Mutational analysis of a minibinder against a Flavobacteriales acetyltransferase

An arginine on a loop is the most distinctive residue of the binding site on this target, a GCN5-related N-acetyltransferase from Flavobacteriales. Nearby, a target helix presents serines, tyrosines, a methionine and a lysine. Every structure described here, and every gain, loss or neutral effect, is a computational estimate rather than a measurement.

Target sequence: MEIRIELQENDQQKEFFLYDGDKKIGELTFSVKDGYMIINHTGVNVEYRGQGLAEKLVLKGIDYAKENNLKIRPYCSYVSNYMMKHPEYQDIL

Starting 88-residue binder: MSEEQLKEMAKVLIYQIIEEGYKGKNSPGEFDEEAFIDELDLNFDYSNLKELEYILEFAESDEEIKSDKEIYKIIMEQLDKRIKELRQ

The two are predicted to dock like this:
């Protein structure tokens, strides 16, 4: 298994794509507005669940927010739940 | 985390997922069950047994969730599936 994450963007939104080799297996979708990283979708293909891969996407999103001086608006259930379970990240909410 | 914090997280999480079911665009004016099932599966995959037990306890006691028989059925099926997997 050869996991990597790539940023893809268009005029309207940005996505972190999760790959296993050349196969796209997940995504985290967000936009940037008024100093916020607004995360509205997190997904991992069902056959790839149970391996901590959604967490890798969330951690990438957190790193992005820190690198760009953004606060996170977690508008999807996965990231919202993750941030509640990890109070070490409360300063970027 | 305290027991009370875990109970509050269970409540917040399940209602967020229900809300995501209502925001699905493949069900105009209705609940998007496919999106709801997918979000339950994603979140429950990240959950440990104790967290799932609090979600189960909350869903079984909450009158608003129980009043929607289809939503309740889906939640119980997804919880049962995941809890059985973790107990193997």
């Amino acid at each position: 298994m050869e996991i990597r994450i790539e940023l893809q963007e268009n005029d309207q939104q940005k996505e972190f794509f999760l790959y296993d080799g050349d196969k796209k297996i997940g995504e985290l979708t967000f936009s940037v507005k008024d100093g916020y990283m607004i995360i509205n979708h997190t997904g991992v293909n069902v056959e790839y669940r149970g391996q901590g891969l959604a967490e890798k996407l969330v951690l990438k999103g957190i790193d992005y927010a820190k690198e760009n001086n953004l606060k996170i608006r977690p508008y999807c259930s996965y990231v919202s739940n993750y941030m509640m379970k990890h109070p070490e990240y409360q300063d970027i909410l | 985390m305290s027991e009370e914090q875990l109970k509050e997280m269970a409540k917040v999480l399940i209602y967020q997922i229900i809300e995501e079911g209502y925001k699905g665009k493949n069900s105009p004016g209705e609940f998007d069950e496919e999106a709801f099932i997918d979000e339950l599966d994603l979140n429950f995959d990240y959950s440990n047994l104790k967290e799932l037990e609090y979600i189960l306890e909350f869903a079984e006691s909450d009158e608003e969730i129980k009043s929607d028989k289809e939503i309740y059925k889906i939640i119980m099926e997804q919880l049962d599936k995941r809890i059985k997997e973790l107990r193997q």

The binder's first helix lays M9, V12, L13, Q16 and E20 along target residues S77 to K85. Its second helix surrounds target R49 with D38, D41, L42 and D45, and sets N43 and Y46 against the target helix. Each mutant is made from, and compared with, the reference: the best design so far, initially the starting one.

Mutant 1. D38Q/L42N/K69P, written hereafter in the form D38->Q/L42->N/K69->P, is predicted to strongly disfavor binding. In the reference, D38 forms a salt bridge with target R49, L42 rests against target R49 and Y78, and K69 has no stable target contact. The mutant cannot be placed reliably, so lost charge pairing and hydrophobic packing are only inferred causes.

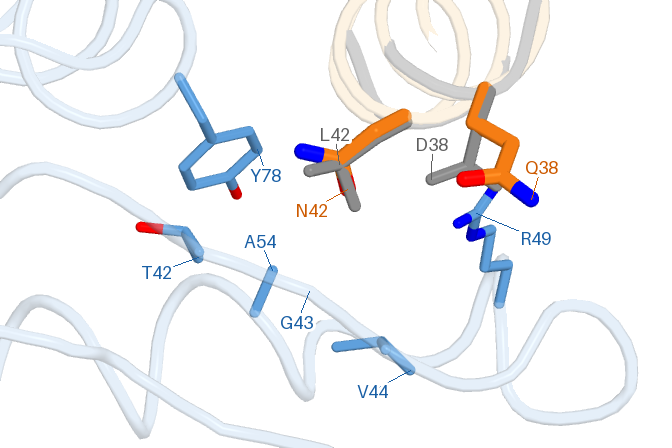
L42->N and D38->Q overlaid on the reference pose near target R49 and Y78, with old side chains gray, new ones orange and target residues blue. In every panel, a dashed line is a polar contact in that particular model; only those that persist from model to model count as bonds in the text.

Mutant 2. If Y46->F is made, the binder is expected to bind worse. Phenylalanine keeps the ring's packing against target Y78, Y82 and K85 but loses the hydrogen bond to target H86. Because only the hydroxyl is removed, that bond probably accounts for the difference.

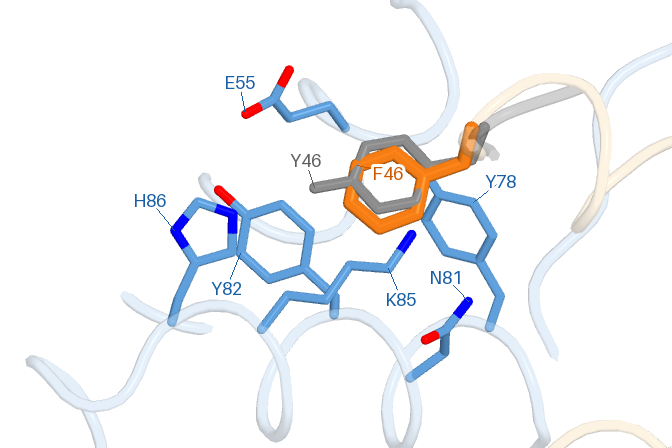
Y46->F among target Y78, Y82, K85 and H86.

Mutant 3. E20->L/D38->A/N43->R gives a predicted binder far looser than the reference. Binder E20 and N43 both hydrogen-bond to target S77 beforehand, and D38 pairs with target R49. No dependable complex emerges afterward. Disturbing both polar attachment points plausibly explains this, although the individual effects are unresolved.

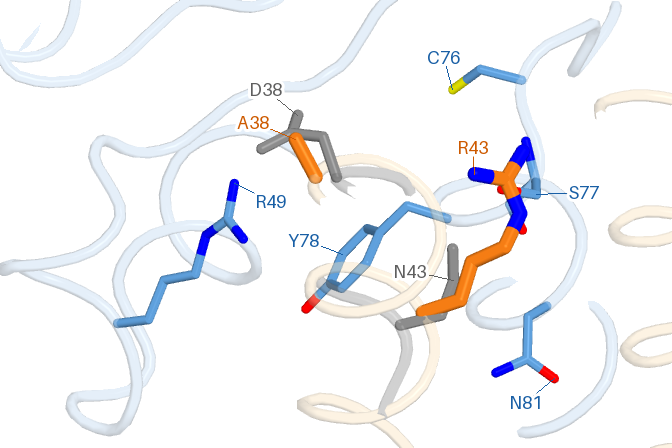
N43->R and D38->A overlaid on the reference pose near target R49 and S77.

Mutant 4. Q16->M, in the binder's first helix, is computed to strongly favor binding. Glutamine hydrogen-bonds to target S80, whereas methionine lies across target C76, S77 and S80. Binder M1 also gains contact with target K85. A flexible nonpolar chain may suit this patch because it covers the surface without the cost of stripping water from an amide. This mutant becomes the reference.

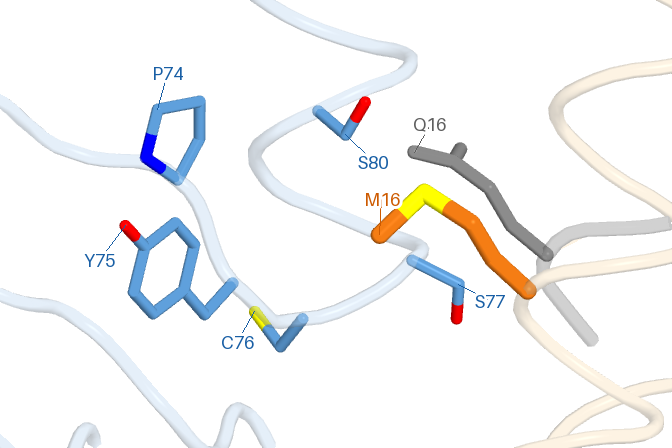
Q16->M beside target C76, S77 and S80.

Mutant 5. With V12->I, the binder is predicted to bind about equally well. Both side chains meet target M84 from the first helix, and the extra carbon finds no new partner. The reference keeps valine.

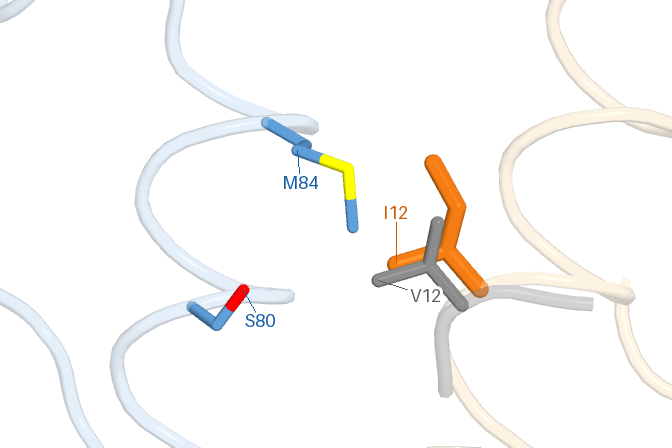
V12->I beside target S80 and M84.

Mutant 6. E20->D/L42->E/E51->R is expected to make a much looser binder. The model settles on no trustworthy arrangement, leaving the old contacts as the only guide. Aspartate may be too short to reach target S77 as E20 does, glutamate puts charge where L42 meets target Y78, and arginine replaces the third helix's salt bridge to target K85 with possible repulsion.

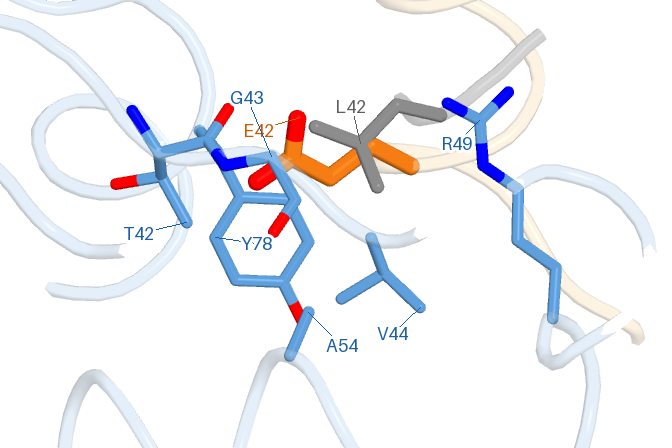
L42->E overlaid on the reference pose near target R49 and Y78.

Mutant 7. I17->M/Y46->W strongly disfavors modelled binding. In the reference, I17 only grazes target S77, while Y46 sits among target Y78, Y82 and K85 and hydrogen-bonds to target H86. The mutant's placement is uncertain. Tryptophan, bulkier and lacking the hydroxyl, is the likelier cause, but it is not tested alone.

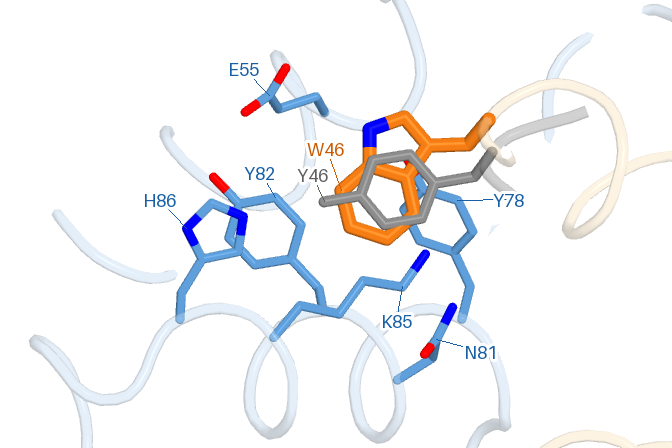
Y46->W among target Y78, Y82, K85 and H86.

Mutant 8. If M16->L/E20->M/E63->P is made, predicted binding is far worse. Binder L16 merely brushes target S77 and S80, and M20 loses the glutamate's hydrogen bonds to the side chain and backbone of target S77. A new bond from binder E39 to that serine apparently fails to compensate. Binder position 63 stays off the interface, although proline could distort the fourth helix.

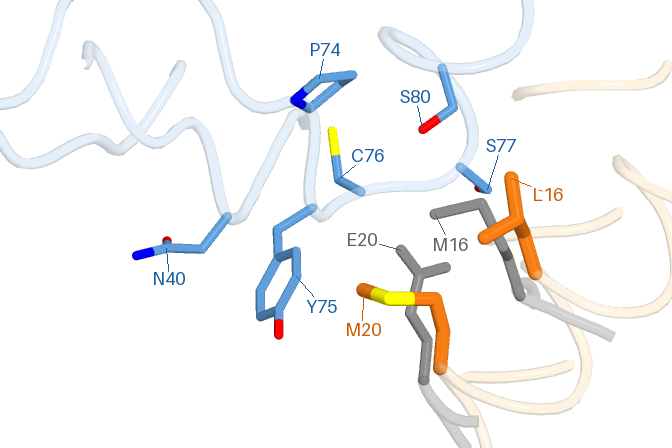
M16->L and E20->M near target C76, S77 and S80.

Mutant 9. E39->R/K69->P is predicted to make the binder tighter than the reference. Binder E39 only skims the target, whereas R39 hydrogen-bonds to the backbone of target T42, in a strand, despite lying near the like charge of target R49. Binder M1 loses its packing on target K85. The new bond is a plausible source of the gain, but an indirect effect of P69, which has no stable target contact, remains possible. Both mutations are carried forward.

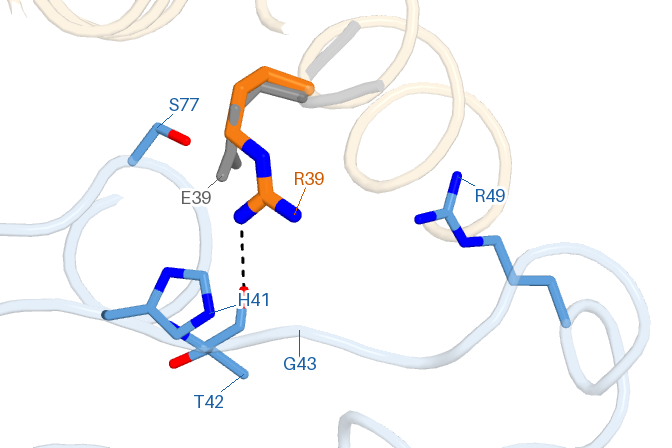
E39->R near target H41, T42 and R49.

Mutant 10. M9->V/M16->Q/L42->V within the binding region is computed to strongly disfavor binding. Both valines keep their predecessors' partners, but Q16 gives up packing on target C76 and S80 for a hydrogen bond to S80. Backbone hydrogen bonds from binder D38 and Y46 also disappear. Mutant 4 suggests that losing M16 contributes substantially.

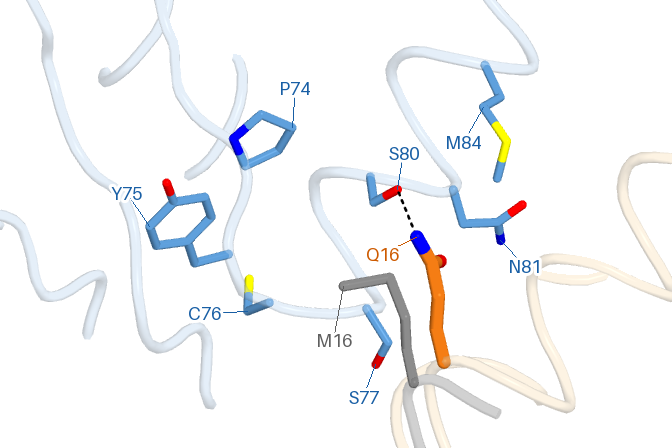
M16->Q near target C76, S77 and S80.

Mutant 11. With V12->L/L13->Q/L42->S, the binder is expected to bind far worse. Binder L12 still meets target M84, but Q13 keeps target N81 while losing S77, and the small S42 hardly reaches target R49 and Y78. Exchanging leucines for polar residues probably removes useful hydrophobic burial.

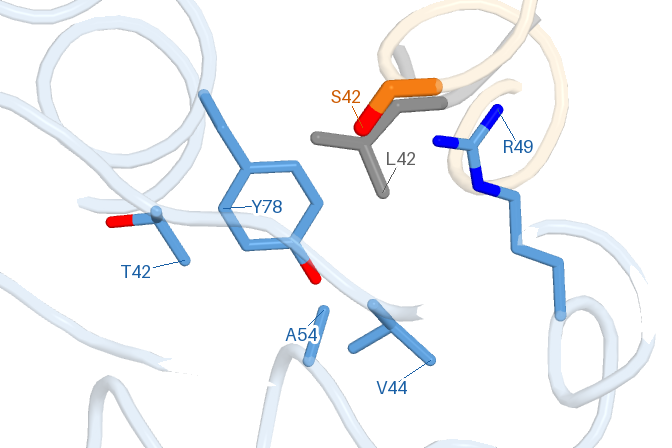
L42->S near target R49, A54 and Y78.

Mutant 12. V12->I, now made in the reference carrying R39 and P69, leaves the modelled binder neither tighter nor looser. Contact with target M84 again persists, suggesting that either branched side chain suffices. The mutation is not retained.

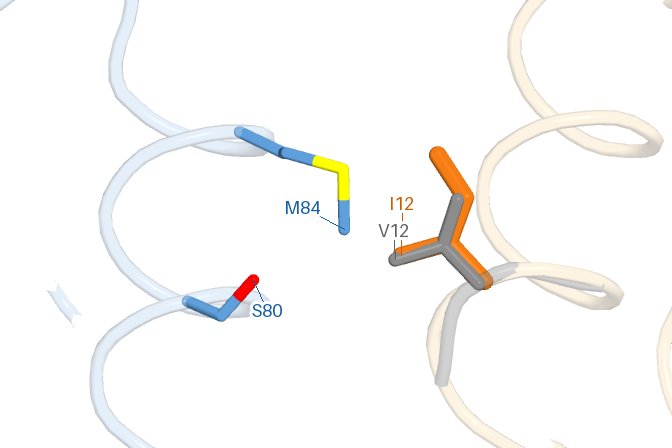
V12->I next to target S80 and M84.

Mutant 13. M1->F has a neutral predicted influence on binding. Methionine at the binder's terminus lightly touches target M84 and K85, while phenylalanine settles against target K85 and P87. The added contact brings no evident benefit, perhaps because a chain end is mobile, and the reference stands.

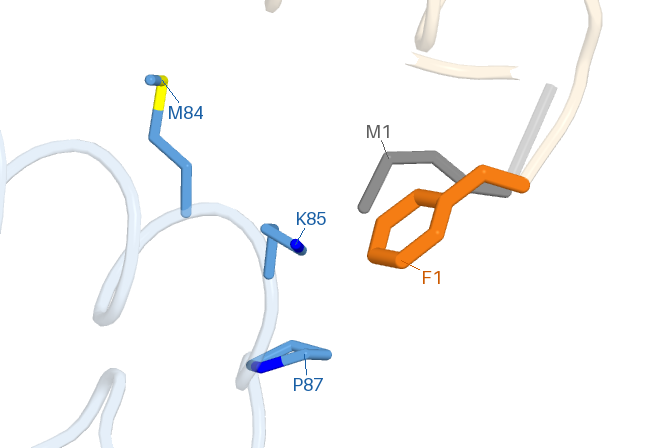
M1->F near target M84, K85 and P87.

Mutant 14. If M9->L/L42->W/D45->V is made, the binder is predicted to bind worse. Binder L9 keeps the same partners, and W42 extends to target T42, G43, V44 and A54. However, V45 loses the aspartate's hydrogen bond to the target G50 backbone. Binder Y46 takes up G50 while leaving target Y82, and N43 stops packing against target S77. The larger ring may gain surface by displacing its neighbors.

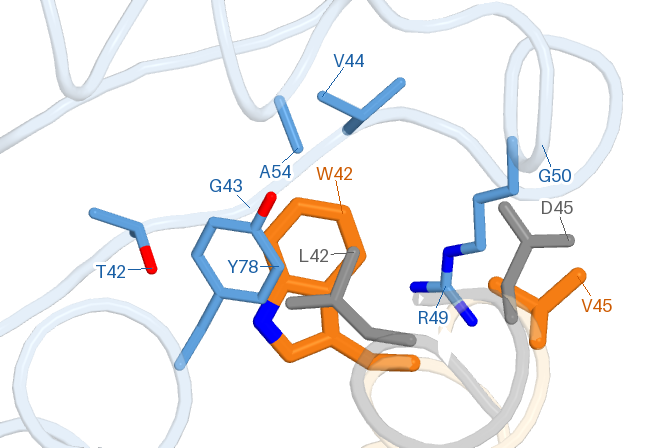
L42->W and D45->V near target V44, R49, G50 and Y78.

Mutant 15. M16->Q/R39->E is computed to make a far looser binder. Both positions revert to their starting residues, giving up methionine's packing on target C76 and S80 and arginine's bond to target T42. Binder L13 and E51 also lose some packing. The result agrees with mutants 4 and 9, without separating the two reversions.

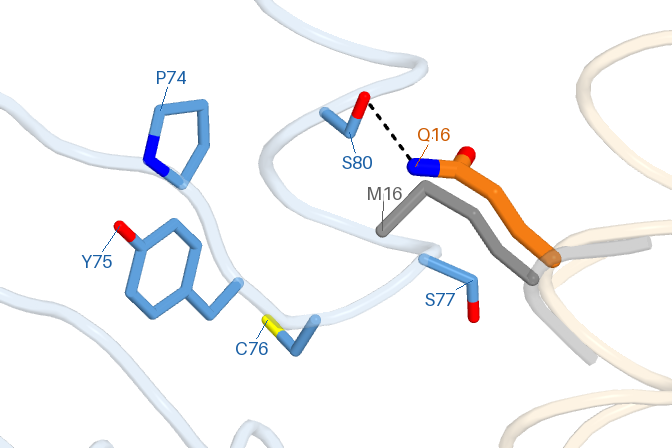
M16->Q beside target P74, C76, S77 and S80.

Mutant 16. S27->E/A35->F/S47->N is predicted to favor binding. In a binder loop, N47 hydrogen-bonds to target N81, where serine only grazed target K85. Binder F35 just reaches target H41, and E27 makes no lasting contact. Binder N43 adds contacts with target Y78 and N81, and Y46 with target E55, while some contact with target K85 is lost. The network around N81 may explain the gain, though no mutation is isolated. All three are kept.

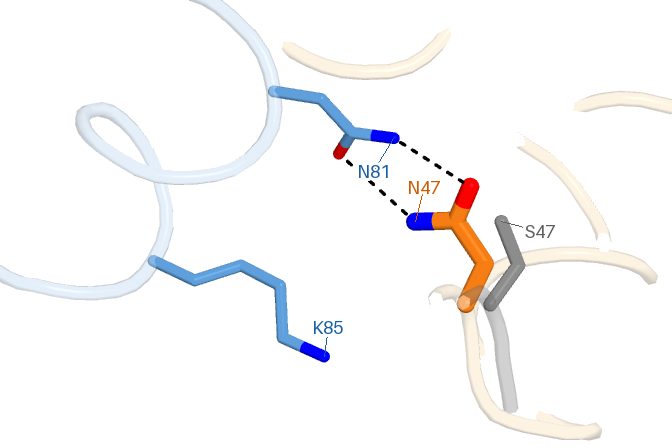
S47->N near target N81 and K85.

Mutant 16 is the best design overall. It carries Q16->M/S27->E/A35->F/E39->R/S47->N/K69->P, has a confidently modelled interface, and is predicted to bind far better than the starting design.

Final sequence: MSEEQLKEMAKVLIYMIIEEGYKGKNEPGEFDEEFFIDRLDLNFDYNNLKELEYILEFAESDEEIKSDPEIYKIIMEQLDKRIKELRQ

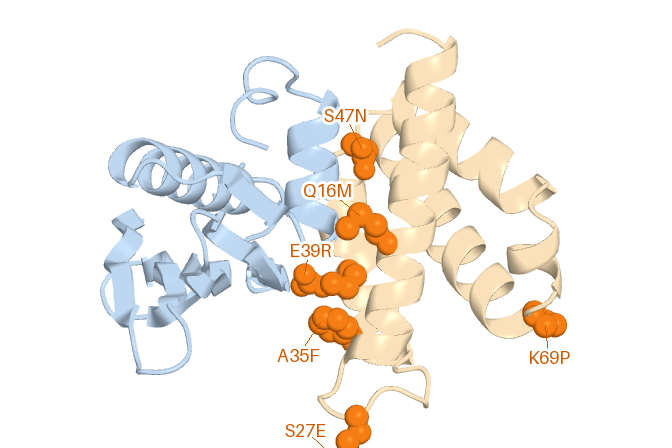
The final complex, with the target pale blue, the binder pale orange and side chains that differ from the start as orange spheres.

The predictions favor a binder that combines nonpolar packing with well-placed hydrogen bonds. The clearest evidence, from single mutations, supports methionine at binder position 16, across target C76, S77 and S80, and tyrosine at 46, with its hydroxyl reaching target H86. Combined mutations suggest keeping leucines at binder positions 13 and 42, the polar E20 and N43 against target S77, and acidic side chains at 38, 45 and 51 for target R49, the G50 backbone and K85, respectively. Binder R39 and N47, bonding to target T42 and N81, each accompany a predicted gain. Binder position 12 accepts valine or isoleucine, and position 1 methionine or phenylalanine.

The predictions argue against removing the partners of target S77 and R49, or replacing binder Y46 with another aromatic residue. Every mutant that makes binder L42 smaller, polar, charged or bulkier also fares worse, though always alongside other changes, so a larger contact surface alone is not enough to improve predicted binding.